Antibody replacements against Q9V1V9

The target is the protein with UniProt accession Q9V1V9: MSFVVIITGIPGVGKSTITRLALQRTKAKFKLINFGDLMFEEAVKAGLVNHRDEMRKLPLEIQRDLQMKVAKKISEMARQQPILLDTHATIKTPHGYLLGLPYEVIKTLNPNFIVIIEATPSEILGRRLRDLKRDRDVETEEQIQRHQDLNRAAAIAYAMHSNALIKIIENHEDKGLEEAVNELVEILDLAVKEYA

The starting antibody Fv, numbered sequentially along each chain: VH: QVQLVQSGAEVKKPGASVKVSCETSGYTFTHYGISWVRQAPGHGLEWMGWISAYNGNTNYAQKLQGRVTMTTDTSTSTAYMELRSLRSDDTAVYYCARDRFYYYGMDVWGQGTLVTVSS VL: DIQMTQSPSSVSASVGDRVTITCRASQGISSWLAWFQHKPGKAPKLLIYAASSLQSGVPSRFSGSGSGTDFTLTISSLQPEDFATYYCQQADSFPYTFGQGTRLEIK

Modelled complex:
Amino acid sequence: MSFVVIITGIPGVGKSTITRLALQRTKAKFKLINFGDLMFEEAVKAGLVNHRDEMRKLPLEIQRDLQMKVAKKISEMARQQPILLDTHATIKTPHGYLLGLPYEVIKTLNPNFIVIIEATPSEILGRRLRDLKRDRDVETEEQIQRHQDLNRAAAIAYAMHSNALIKIIENHEDKGLEEAVNELVEILDLAVKEYA
Amino acid sequence: QVQLVQSGAEVKKPGASVKVSCETSGYTFTHYGISWVRQAPGHGLEWMGWISAYNGNTNYAQKLQGRVTMTTDTSTSTAYMELRSLRSDDTAVYYCARDRFYYYGMDVWGQGTLVTVSS
Amino acid sequence: DIQMTQSPSSVSASVGDRVTITCRASQGISSWLAWFQHKPGKAPKLLIYAASSLQSGVPSRFSGSGSGTDFTLTISSLQPEDFATYYCQQADSFPYTFGQGTRLEIK
């Protein structure tokens, strides 16, 4: 039996902080995996790239093949230990957004939950302005909301190809961090039964 | 329709070289690699090496290191394998195969090229 | 180099029989194993990739299983066209390596 939780959210929602704190508190011994990091590791192994910035230049067909290999590897790890999978729901291309996890990838991962971390557009904008030193392109609140809507739509598409439950966790700046962490911990603790 | 069409049979003397071509069609050549596999009479399949048509990177079986060179020509969607300093035990059928990187394997093969090395 | 050891080296079977061929890797290869069918005078044919995924156009009587070091190819009901030599091949890391082959003969 396996237990896989996908966690996603657009930049500025506080996903990293929530993930770190939840992993410290959960009763289950999750392995945290960044999908893109594992993709890069496999691409280097295959001799396709030497540096991470080359990953975006790979043809989509090659990226899809790498995604399938990574998904299979994660699925095998999940037989030994519960997996918390950090990934992007969408990938921007010159002609629109590509779903970050194609049907075959989601089917292979077979997640139990897809957790979407969200915040208000104004909170996200504020966090981005404090944190973004190398990228001066700043989305408007309307654009941020559209990004969250698209991210949620992608997560729904992923759920249609799996047995995953969708959970939206709101991360508001006042008391919302503690509540968001507790909500994630409740999900992660469900894994204890699967690996007893 | 994905196809790999190889050059014809060759007869060589020991010490010579051979260059086998593998012309591809029906897919985007530069997105995948080509593996070369041979089978000597009475023996199993032996992987010789691989070349990425995307970036030209190669990896060769240790036994053949120094004697084999694999190249591609993207303008003709063709892969090449050259084996130098031929010996009688290099007599084999040589195959090219499209290599879909790790997950899908060597899914489409050429028809094979018999290379006979005799004195 | 990762060594791949197949068992048995040959098997005699009748049409309709269930046939099982095993393959052992000298170290862990996750699920990066392929199975090929090879008949004299023809190119090898991919049957199974990623240990258990059936290649398009391959009959469903063929199946693969296993992970890590131990892998199995199963033919659930042998057909006349299935008499051939079968090879496993690891695709985990370069250099790729084949097993020595298993010859399946009619009896």
């Amino acid at each position: 039996m396996s237990f896989v939780v996908i966690i996603t959210g657009i930049p500025g929602v506080g996903k990293s902080t929530i993930t770190r704190l939840a992993l410290q508190r959960t009763k289950a011994k999750f392995k945290l995996i960044n999908f893109g990091d594992l993709m890069f590791e496999e691409a280097v192994k295959a001799g396709l790239v030497n540096h991470r910035d080359e990953m975006r230049k790979l043809p989509l067909e090659i990226q899809r093949d790498l995604q399938m290999k990574v998904a299979k590897k994660i699925s095998e790890m999940a037989r030994q230990q519960p997996i918390l999978l950090d990934t992007h729901a969408t990938i921007k291309t010159p002609h629109g957004y590509l779903l970050g996890l194609p049907y075959e990838v989601i089917k292979t991962l077979n997640p139990n939950f897809i957790v979407i971390i969200e915040a208000t557009p104004s909170e996200i904008l504020g966090r981005r302005l404090r944190d973004l030193k190398r990228d001066r392109d700043v989305e408007t609140e309307e654009q941020i909301q559209r990004h969250q809507d698209l991210n949620r739509a992608a997560a729904i598409a992923y759920a249609m190809h799996s047995n995953a439950l969708i959970k939206i966790i709101e991360n508001h700046e006042d008391k919302g961090l503690e509540e968001a962490v507790n909500e994630l911990v409740e999900i992660l603790d469900l894994a204890v039964k699967e690996y007893a | 329709q994905v196809q790999l069409v190889q050059s014809g049979a060759e007869v060589k003397k020991p010490g010579a070289s051979v260059k086998v071509s593998c012309e591809t069609s029906g897919y985007t050549f530069t997105h995948y690699g080509i593996s070369w596999v041979r089978q000597a009479p009475g023996h199993g399949l032996e992987w010789m090496g691989w070349i990425s048509a995307y970036n030209g990177n190669t990896n060769y079986a240790q036994k053949l290191q120094g004697r084999v060179t694999m190249t591609t020509d993207t303008s003709t969607s063709t892969a090449y394998m050259e084996l130098r300093s031929l010996r009688s035990d290099d007599t084999a059928v040589y195959y090219c195969a499209r290599d879909r990187f790790y997950y899908y394997g060597m899914d489409v093969w050429g028809q094979g090229t018999l290379v006979t090395v005799s004195s | 180099d990762i060594q791949m050891t197949q068992s048995p080296s040959s098997v005699s079977a009748s049409v309709g029989d269930r046939v099982t061929i095993t393959c052992r890797a000298s170290q862990g290869i996750s699920s990066w194993l392929a199975w090929f069918q090879h008949k004299p005078g023809k190119a090898p044919k991919l049957l199974i990739y990623a240990a258990s995924s059936l290649q398009s156009g391959v009959p469903s009587r063929f199946s693969g299983s296993g992970s890590g070091t131990d892998f199995t190819l199963t033919i659930s009901s042998l057909q006349p066209e299935d008499f051939a030599t079968y090879y496993c091949q690891q695709a985990d890391s370069f250099p790729y390596t084949f097993g020595q082959g298993t010859r399946l003969e009619i009896k």

All structures and binding changes here are computed predictions, not measurements.

1. Which better describes the heavy-chain H31N variant: a stronger binder than the starting design, or a weaker one? Prediction: Neither; it fares equally poorly. With histidine or asparagine at this CDR-H1 position, the antibody cannot be placed reliably on the target, so there are no contacts to compare. The starting design remains the reference.

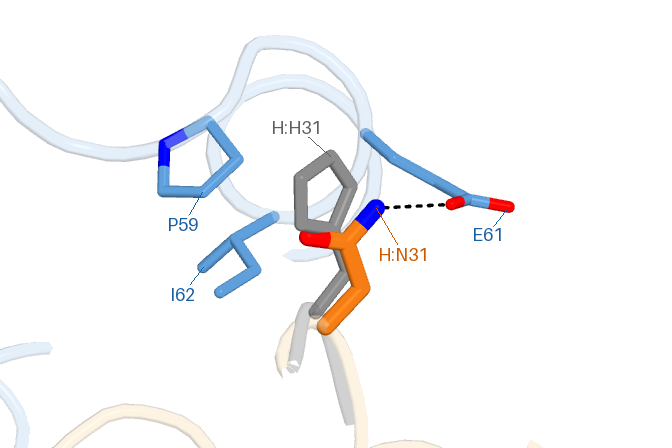
Heavy-chain H31N with target P59, E61 and I62, showing the old side chain in gray, the new in orange and target residues in blue. Throughout, dashed lines are the polar contacts of just the one model drawn; the text goes by what most predictions agree on, which may be fewer bonds.

2. Is heavy-chain H31S with light-chain Y96W an improvement over the reference? Prediction: Yes, an improvement. A credible binding position emerges, with heavy-chain S31 grazing target P59, E61 and I62, while light-chain W96 in CDR-L3 makes no lasting contact. The small serine may fit more easily, but the two effects are not separated. Both replacements carry forward.

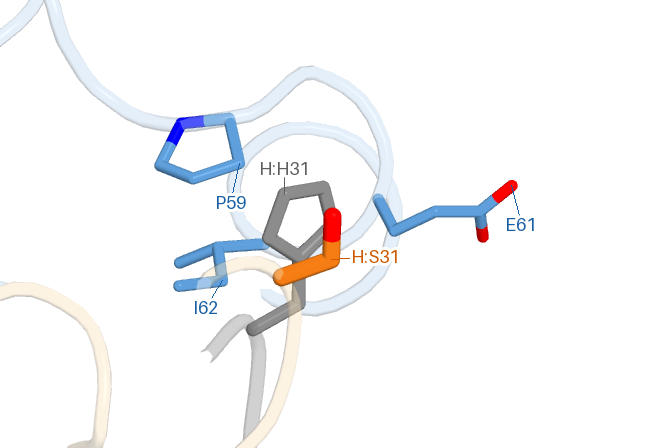
Heavy-chain H31S with target P59, E61 and I62.

3. Would heavy-chain Y104W with light-chain W96Y be a step backward? Prediction: Yes, binding worsens. Heavy-chain Y104 in CDR-H3 only brushes target D65, and the variant has no dependable placement. Either the bulkier ring or the light-chain reversal could be responsible. The reference stays.

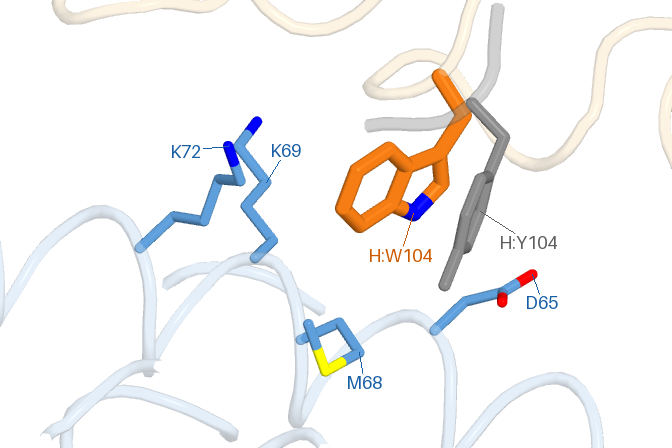
Heavy-chain Y104W with target D65, M68, K69 and K72, the old binder overlaid on the new pose.

4. Do heavy-chain G33I and F101L with light-chain W96Y make a stronger binder or a weaker one? Prediction: A stronger binder. In CDR-H1, heavy-chain I33 rests against target I62, adding a hydrophobic contact that glycine lacks. In CDR-H3, heavy-chain L101 keeps phenylalanine's contact with target D65 but gives up A46 and L48. Hydrogen bonds from CDR-H2 to the target backbone also rearrange, while light-chain position 96 stays out of contact. The new packing plausibly helps, though it is not tested alone. All three carry forward.

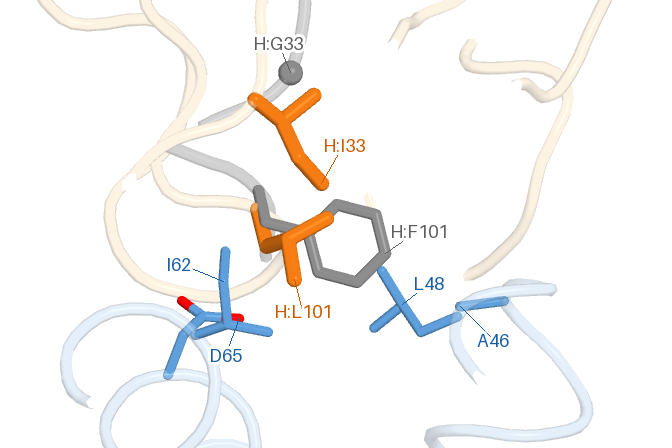
Heavy-chain F101L and G33I with target A46, L48, I62 and D65.

5. Do heavy-chain Y54I and L101R with light-chain S30N improve on the reference? Prediction: No, they are a large step backward. In the reference, heavy-chain Y54 lies against target K57 and P59 and hydrogen-bonds to the K57 backbone, heavy-chain L101 meets target D65, and light-chain S30 hydrogen-bonds to target E76. The variant has no reliable placement, so the damage cannot be traced to one site. None is kept.

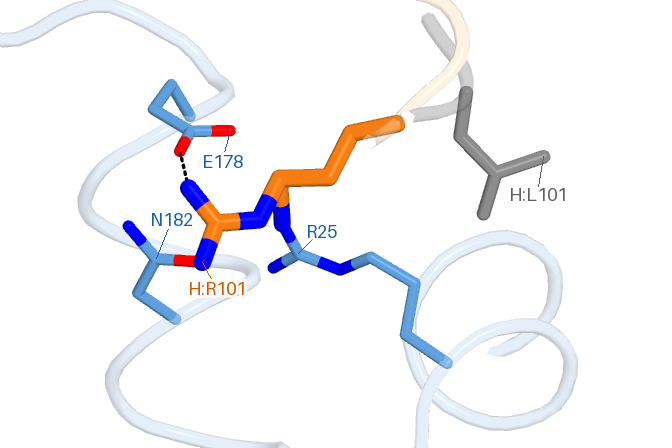
Heavy-chain L101R with target R25, E178 and N182, the old binder overlaid on the new pose.

6. Would heavy-chain I33L and S52T with light-chain S31D and Y96W be a step backward? Prediction: No, a step forward. Light-chain D31 in CDR-L1 turns a glancing contact into a salt bridge with target K72. Heavy-chain L33 retains target I62, heavy-chain T52 now skims target L48, and light-chain W96 has no steady partner. Charge pairing and adjusted packing may both contribute. This becomes the reference.

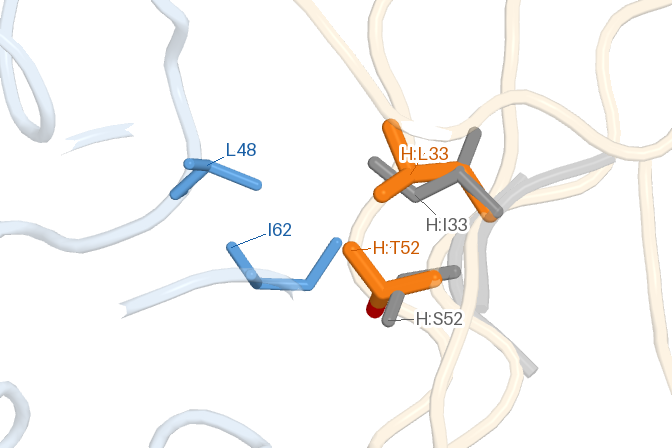
Heavy-chain I33L and S52T with target L48 and I62.

7. Is the variant with heavy-chain N55S and N59K and light-chain D31S stronger or weaker? Prediction: Neither; it binds equivalently. Heavy-chain K59 loses asparagine's hydrogen bond to the target A46 backbone, and heavy-chain position 55 remains unengaged. Light-chain S31 trades the salt bridge with target K72 for a hydrogen bond to E76. Gains and losses may cancel, and the reference stays.

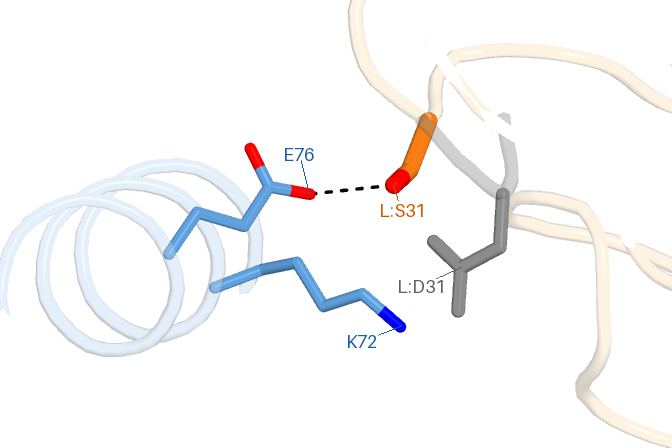
Light-chain D31S with target K72 and E76.

8. Are heavy-chain Y32N, L101R and Y104N an improvement? Prediction: No, a large step backward. The original residues respectively contact target E61, pack against target D65 and L66, and make a backbone hydrogen bond with D65. The variant finds no trustworthy position. L101R also appears in trial 5, suggesting that a long, charged side chain fits badly here, though it is never isolated. None is kept.

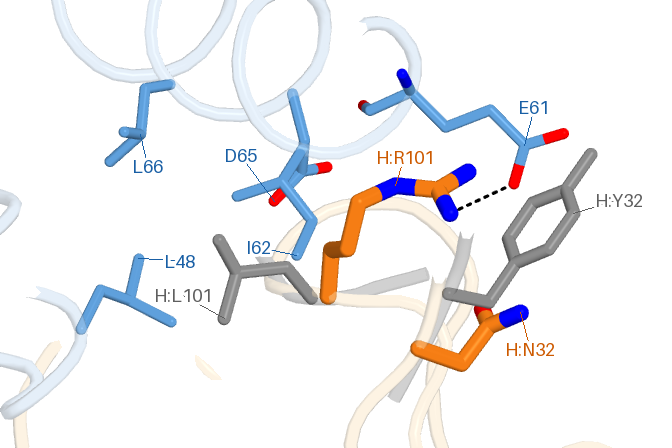
Heavy-chain L101R and Y32N with target L48, E61, I62, D65 and L66.

9. Would heavy-chain S31G and Y103M with light-chain W32E, D92E and F94W set this binder back? Prediction: Yes, binding worsens greatly. In the reference, heavy-chain Y103 covers target M68 and K72, light-chain W32 covers target K69 and K72, light-chain D92 pairs with target K69, and light-chain F94 meets target A46. No convincing placement survives. Losing rings that lie along methionine and lysine side chains is one possible cause. The reference stays.

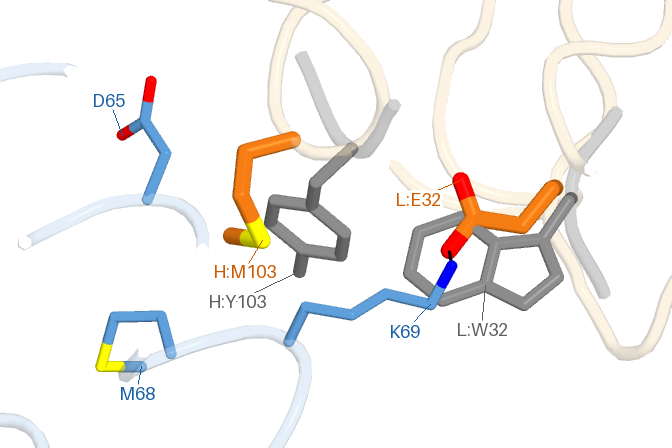
Light-chain W32E and heavy-chain Y103M with target D65, M68 and K69, the old binder overlaid on the new pose.

10. Does heavy-chain N55S with light-chain D31S strengthen binding or weaken it? Prediction: Neither; binding is equivalent. Heavy-chain position 55 again has no steady contact, and light-chain S31 only grazes target K72 and E76. The lost salt bridge therefore seems dispensable, perhaps offset by shifts in heavy-chain packing. The reference stays.

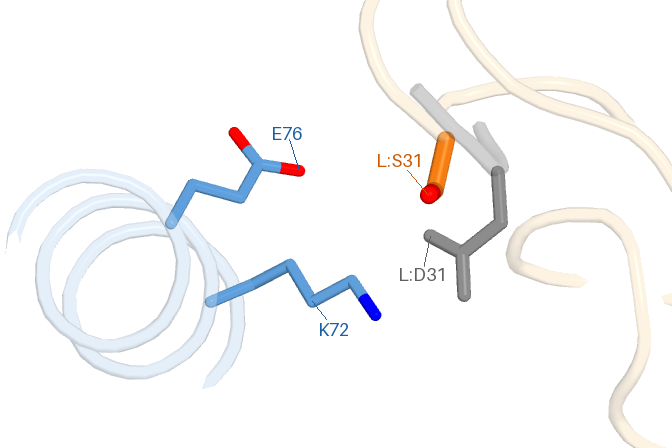
Light-chain D31S with target K72 and E76.

11. Do heavy-chain Y54F, N55S and N57R with light-chain D31S and A34N improve on the reference? Prediction: Yes, an improvement. In CDR-H2, heavy-chain F54 moves from target K57 and P59 onto the hydrophobic patch of L58, P59 and I62. Heavy-chain R57 keeps the hydrogen bond to the target L48 backbone, adding packing against L48 and V49 and a salt bridge with E54. Light-chain N34 makes no lasting contact. Since the other two replacements are neutral in trial 10, heavy-chain F54 and R57 are plausible contributors, though neither is isolated. All five carry forward.

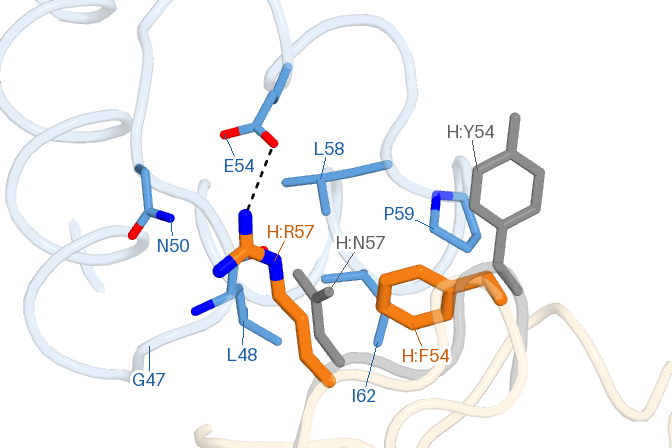
Heavy-chain N57R and Y54F with target G47, L48, N50, E54, L58, P59 and I62.

12. Would heavy-chain A53P with light-chain N34A and A50D be a step backward? Prediction: No, more like standing still. Light-chain D50 in CDR-L2 gains a salt bridge with target K72, while the other two positions stay out of contact. An added charge pair does not guarantee a net gain. The reference stays.

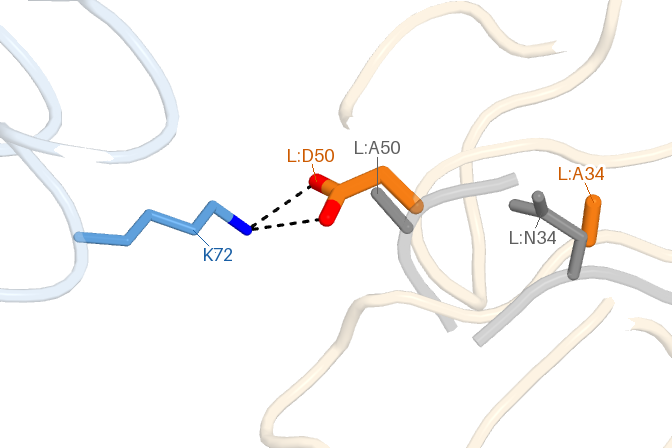
Light-chain A50D and N34A with target K72.

13. Do heavy-chain T30Y, Y32R and W50M give a stronger binder or a weaker one? Prediction: Neither; it binds about as well. Heavy-chain R32 retains target E61 and adds a salt bridge with D65, but heavy-chain M50 loses tryptophan's packing against target L48. Heavy-chain position 30 skims target P59 either way. The changes may offset one another, and none is kept.

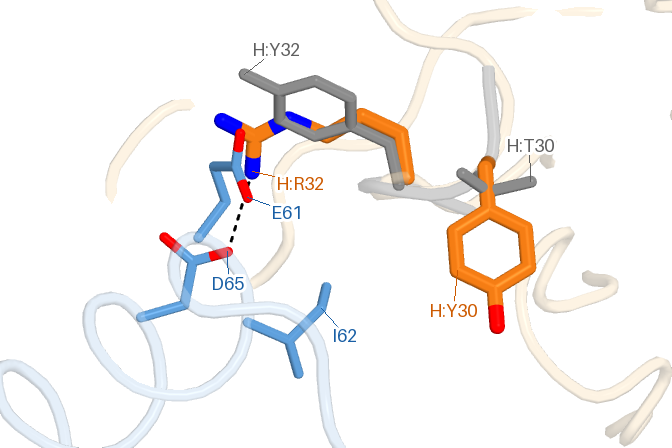
Heavy-chain Y32R and T30Y with target E61, I62 and D65.

14. Are heavy-chain L33I, R100Y and Y103H with light-chain D92Q an improvement? Prediction: No, the variant is on par. Heavy-chain I33 and H103 preserve their predecessors' contacts, and heavy-chain Y100 rests more fully against target D65. Light-chain Q92 loses the salt bridge with target K69 but keeps the backbone hydrogen bond. Bonds made by the antibody's backbone may explain some of this tolerance. The reference stays.

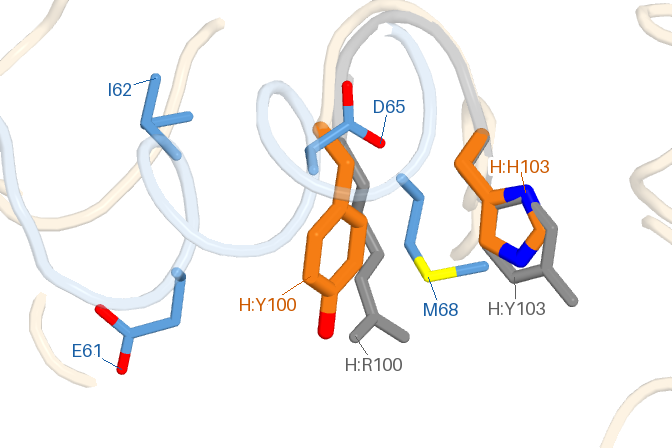
Heavy-chain Y103H and R100Y with target E61, I62, D65 and M68.

15. Would heavy-chain L33F and A53P with light-chain N34A be a step backward? Prediction: Yes, binding worsens. Heavy-chain F33 reaches target L48 as well as I62, but heavy-chain W50 loses target L48 and light-chain D92 loses its salt bridge. The other two replacements make no steady contact and are tolerated in trial 12, so crowding by phenylalanine is a reasonable guess. None is kept.

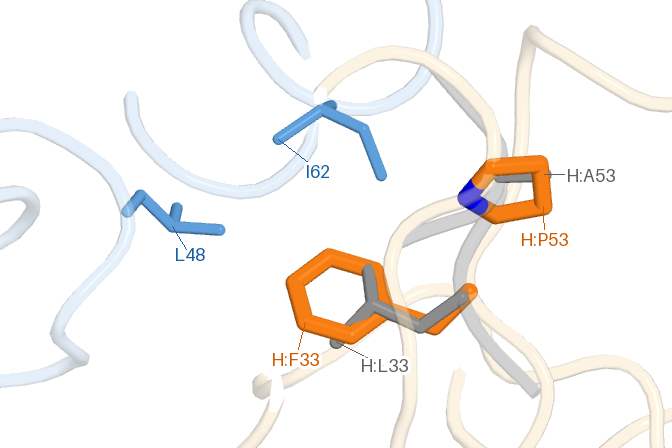
Heavy-chain L33F and A53P with target L48 and I62.

16. Is the variant with heavy-chain S31T, A53P and M106L and light-chain A50D stronger or weaker? Prediction: Slightly stronger. Heavy-chain T31 packs against target E61 where serine makes a hydrogen bond, and light-chain D50 again pairs with target K72. Heavy-chain P53 and L106 have no steady target partner. Two of these replacements also appear in the neutral trial 12, so the small gain has no clear single source. All four carry forward.

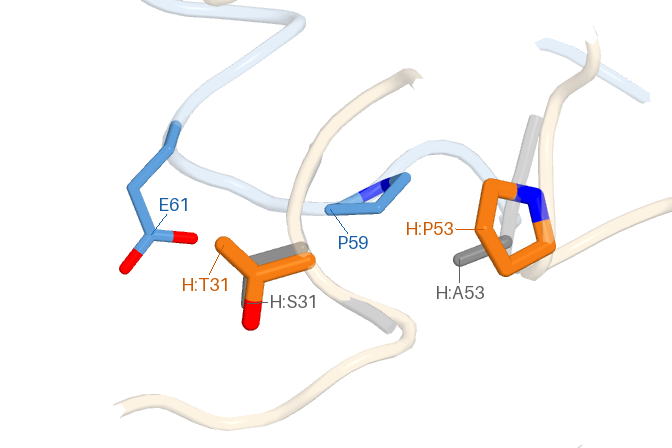
Heavy-chain S31T and A53P with target P59 and E61.

17. Is heavy-chain L106M with light-chain S30R an improvement? Prediction: No, a step backward. Light-chain R30 turns a hydrogen bond with target E76 into a salt bridge, yet heavy-chain W50 and F54 lose target G47 and I62, respectively. Heavy-chain position 106 stays out of contact. The longer arginine may shift how the antibody sits, though an indirect effect of methionine is possible. The reference stays.

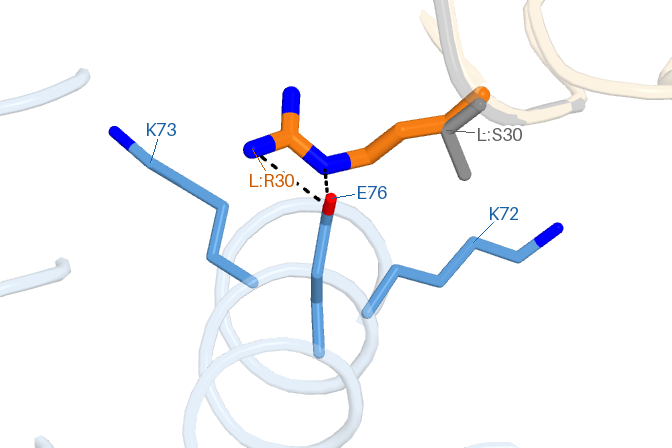
Light-chain S30R with target K72, K73 and E76.

18. Would heavy-chain Y104H and L106M with light-chain S93T be a step backward? Prediction: No, more like standing still. Heavy-chain H104 brushes target D65 just as tyrosine does, and the other positions remain unengaged. Tolerance of L106M here points tentatively to light-chain S30R as the problem in trial 17. The reference stays.

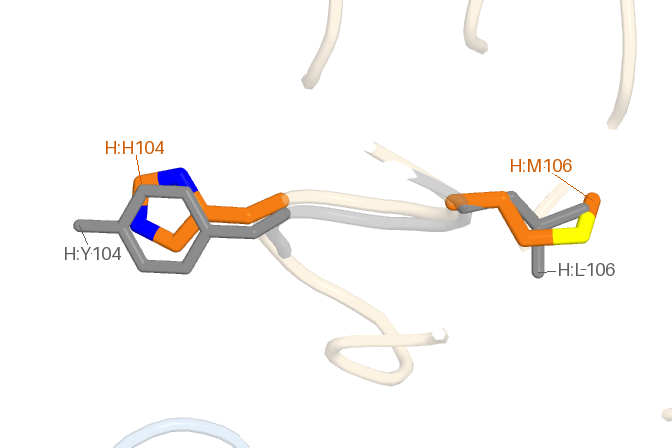
Close-up of heavy-chain Y104H and L106M.

The best design comes from trial 16 and is predicted to bind far better than the start, with a confidently modelled interface: VH: QVQLVQSGAEVKKPGASVKVSCETSGYTFTTYLISWVRQAPGHGLEWMGWITPFSGRTNYAQKLQGRVTMTTDTSTSTAYMELRSLRSDDTAVYYCARDRLYYYGLDVWGQGTLVTVSS VL: DIQMTQSPSSVSASVGDRVTITCRASQGISSWLNWFQHKPGKAPKLLIYDASSLQSGVPSRFSGSGSGTDFTLTISSLQPEDFATYYCQQADSFPWTFGQGTRLEIK

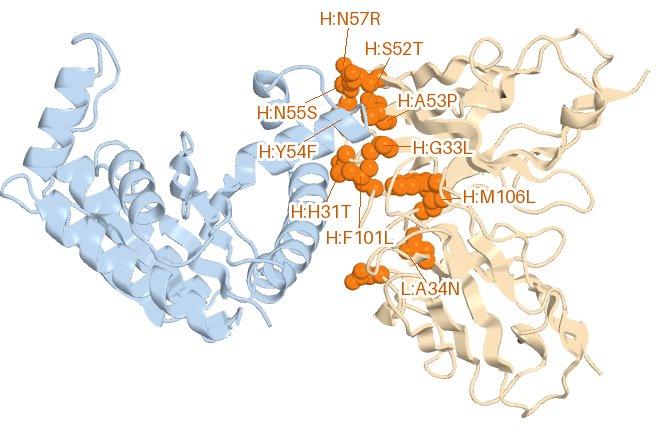
The final complex, with the target in pale blue, the binder in pale orange and side chains that differ from the start as orange spheres.

The predictions favor hydrophobic packing around target L48, L58, P59, I62 and L66, supplied by leucine or isoleucine at heavy-chain position 33 and by heavy-chain W50, F54 and L101. They also favor hydrogen bonds from heavy-chain R57 and N59 to the target backbone at A46 to L48, and from the backbone of heavy-chain Y102 and Y103 to target D65. Around target K69, K72 and E76, the preferred light chain offers aromatic W32, small polar S30 and S31, and acidic D50 and D92, although individual salt bridges appear dispensable.

The replacements to be wary of, each seen only in combination, are heavy-chain L101R, added bulk from heavy-chain L33F or Y104W or light-chain S30R, and the joint removal of the rings at heavy-chain Y103 and light-chain W32.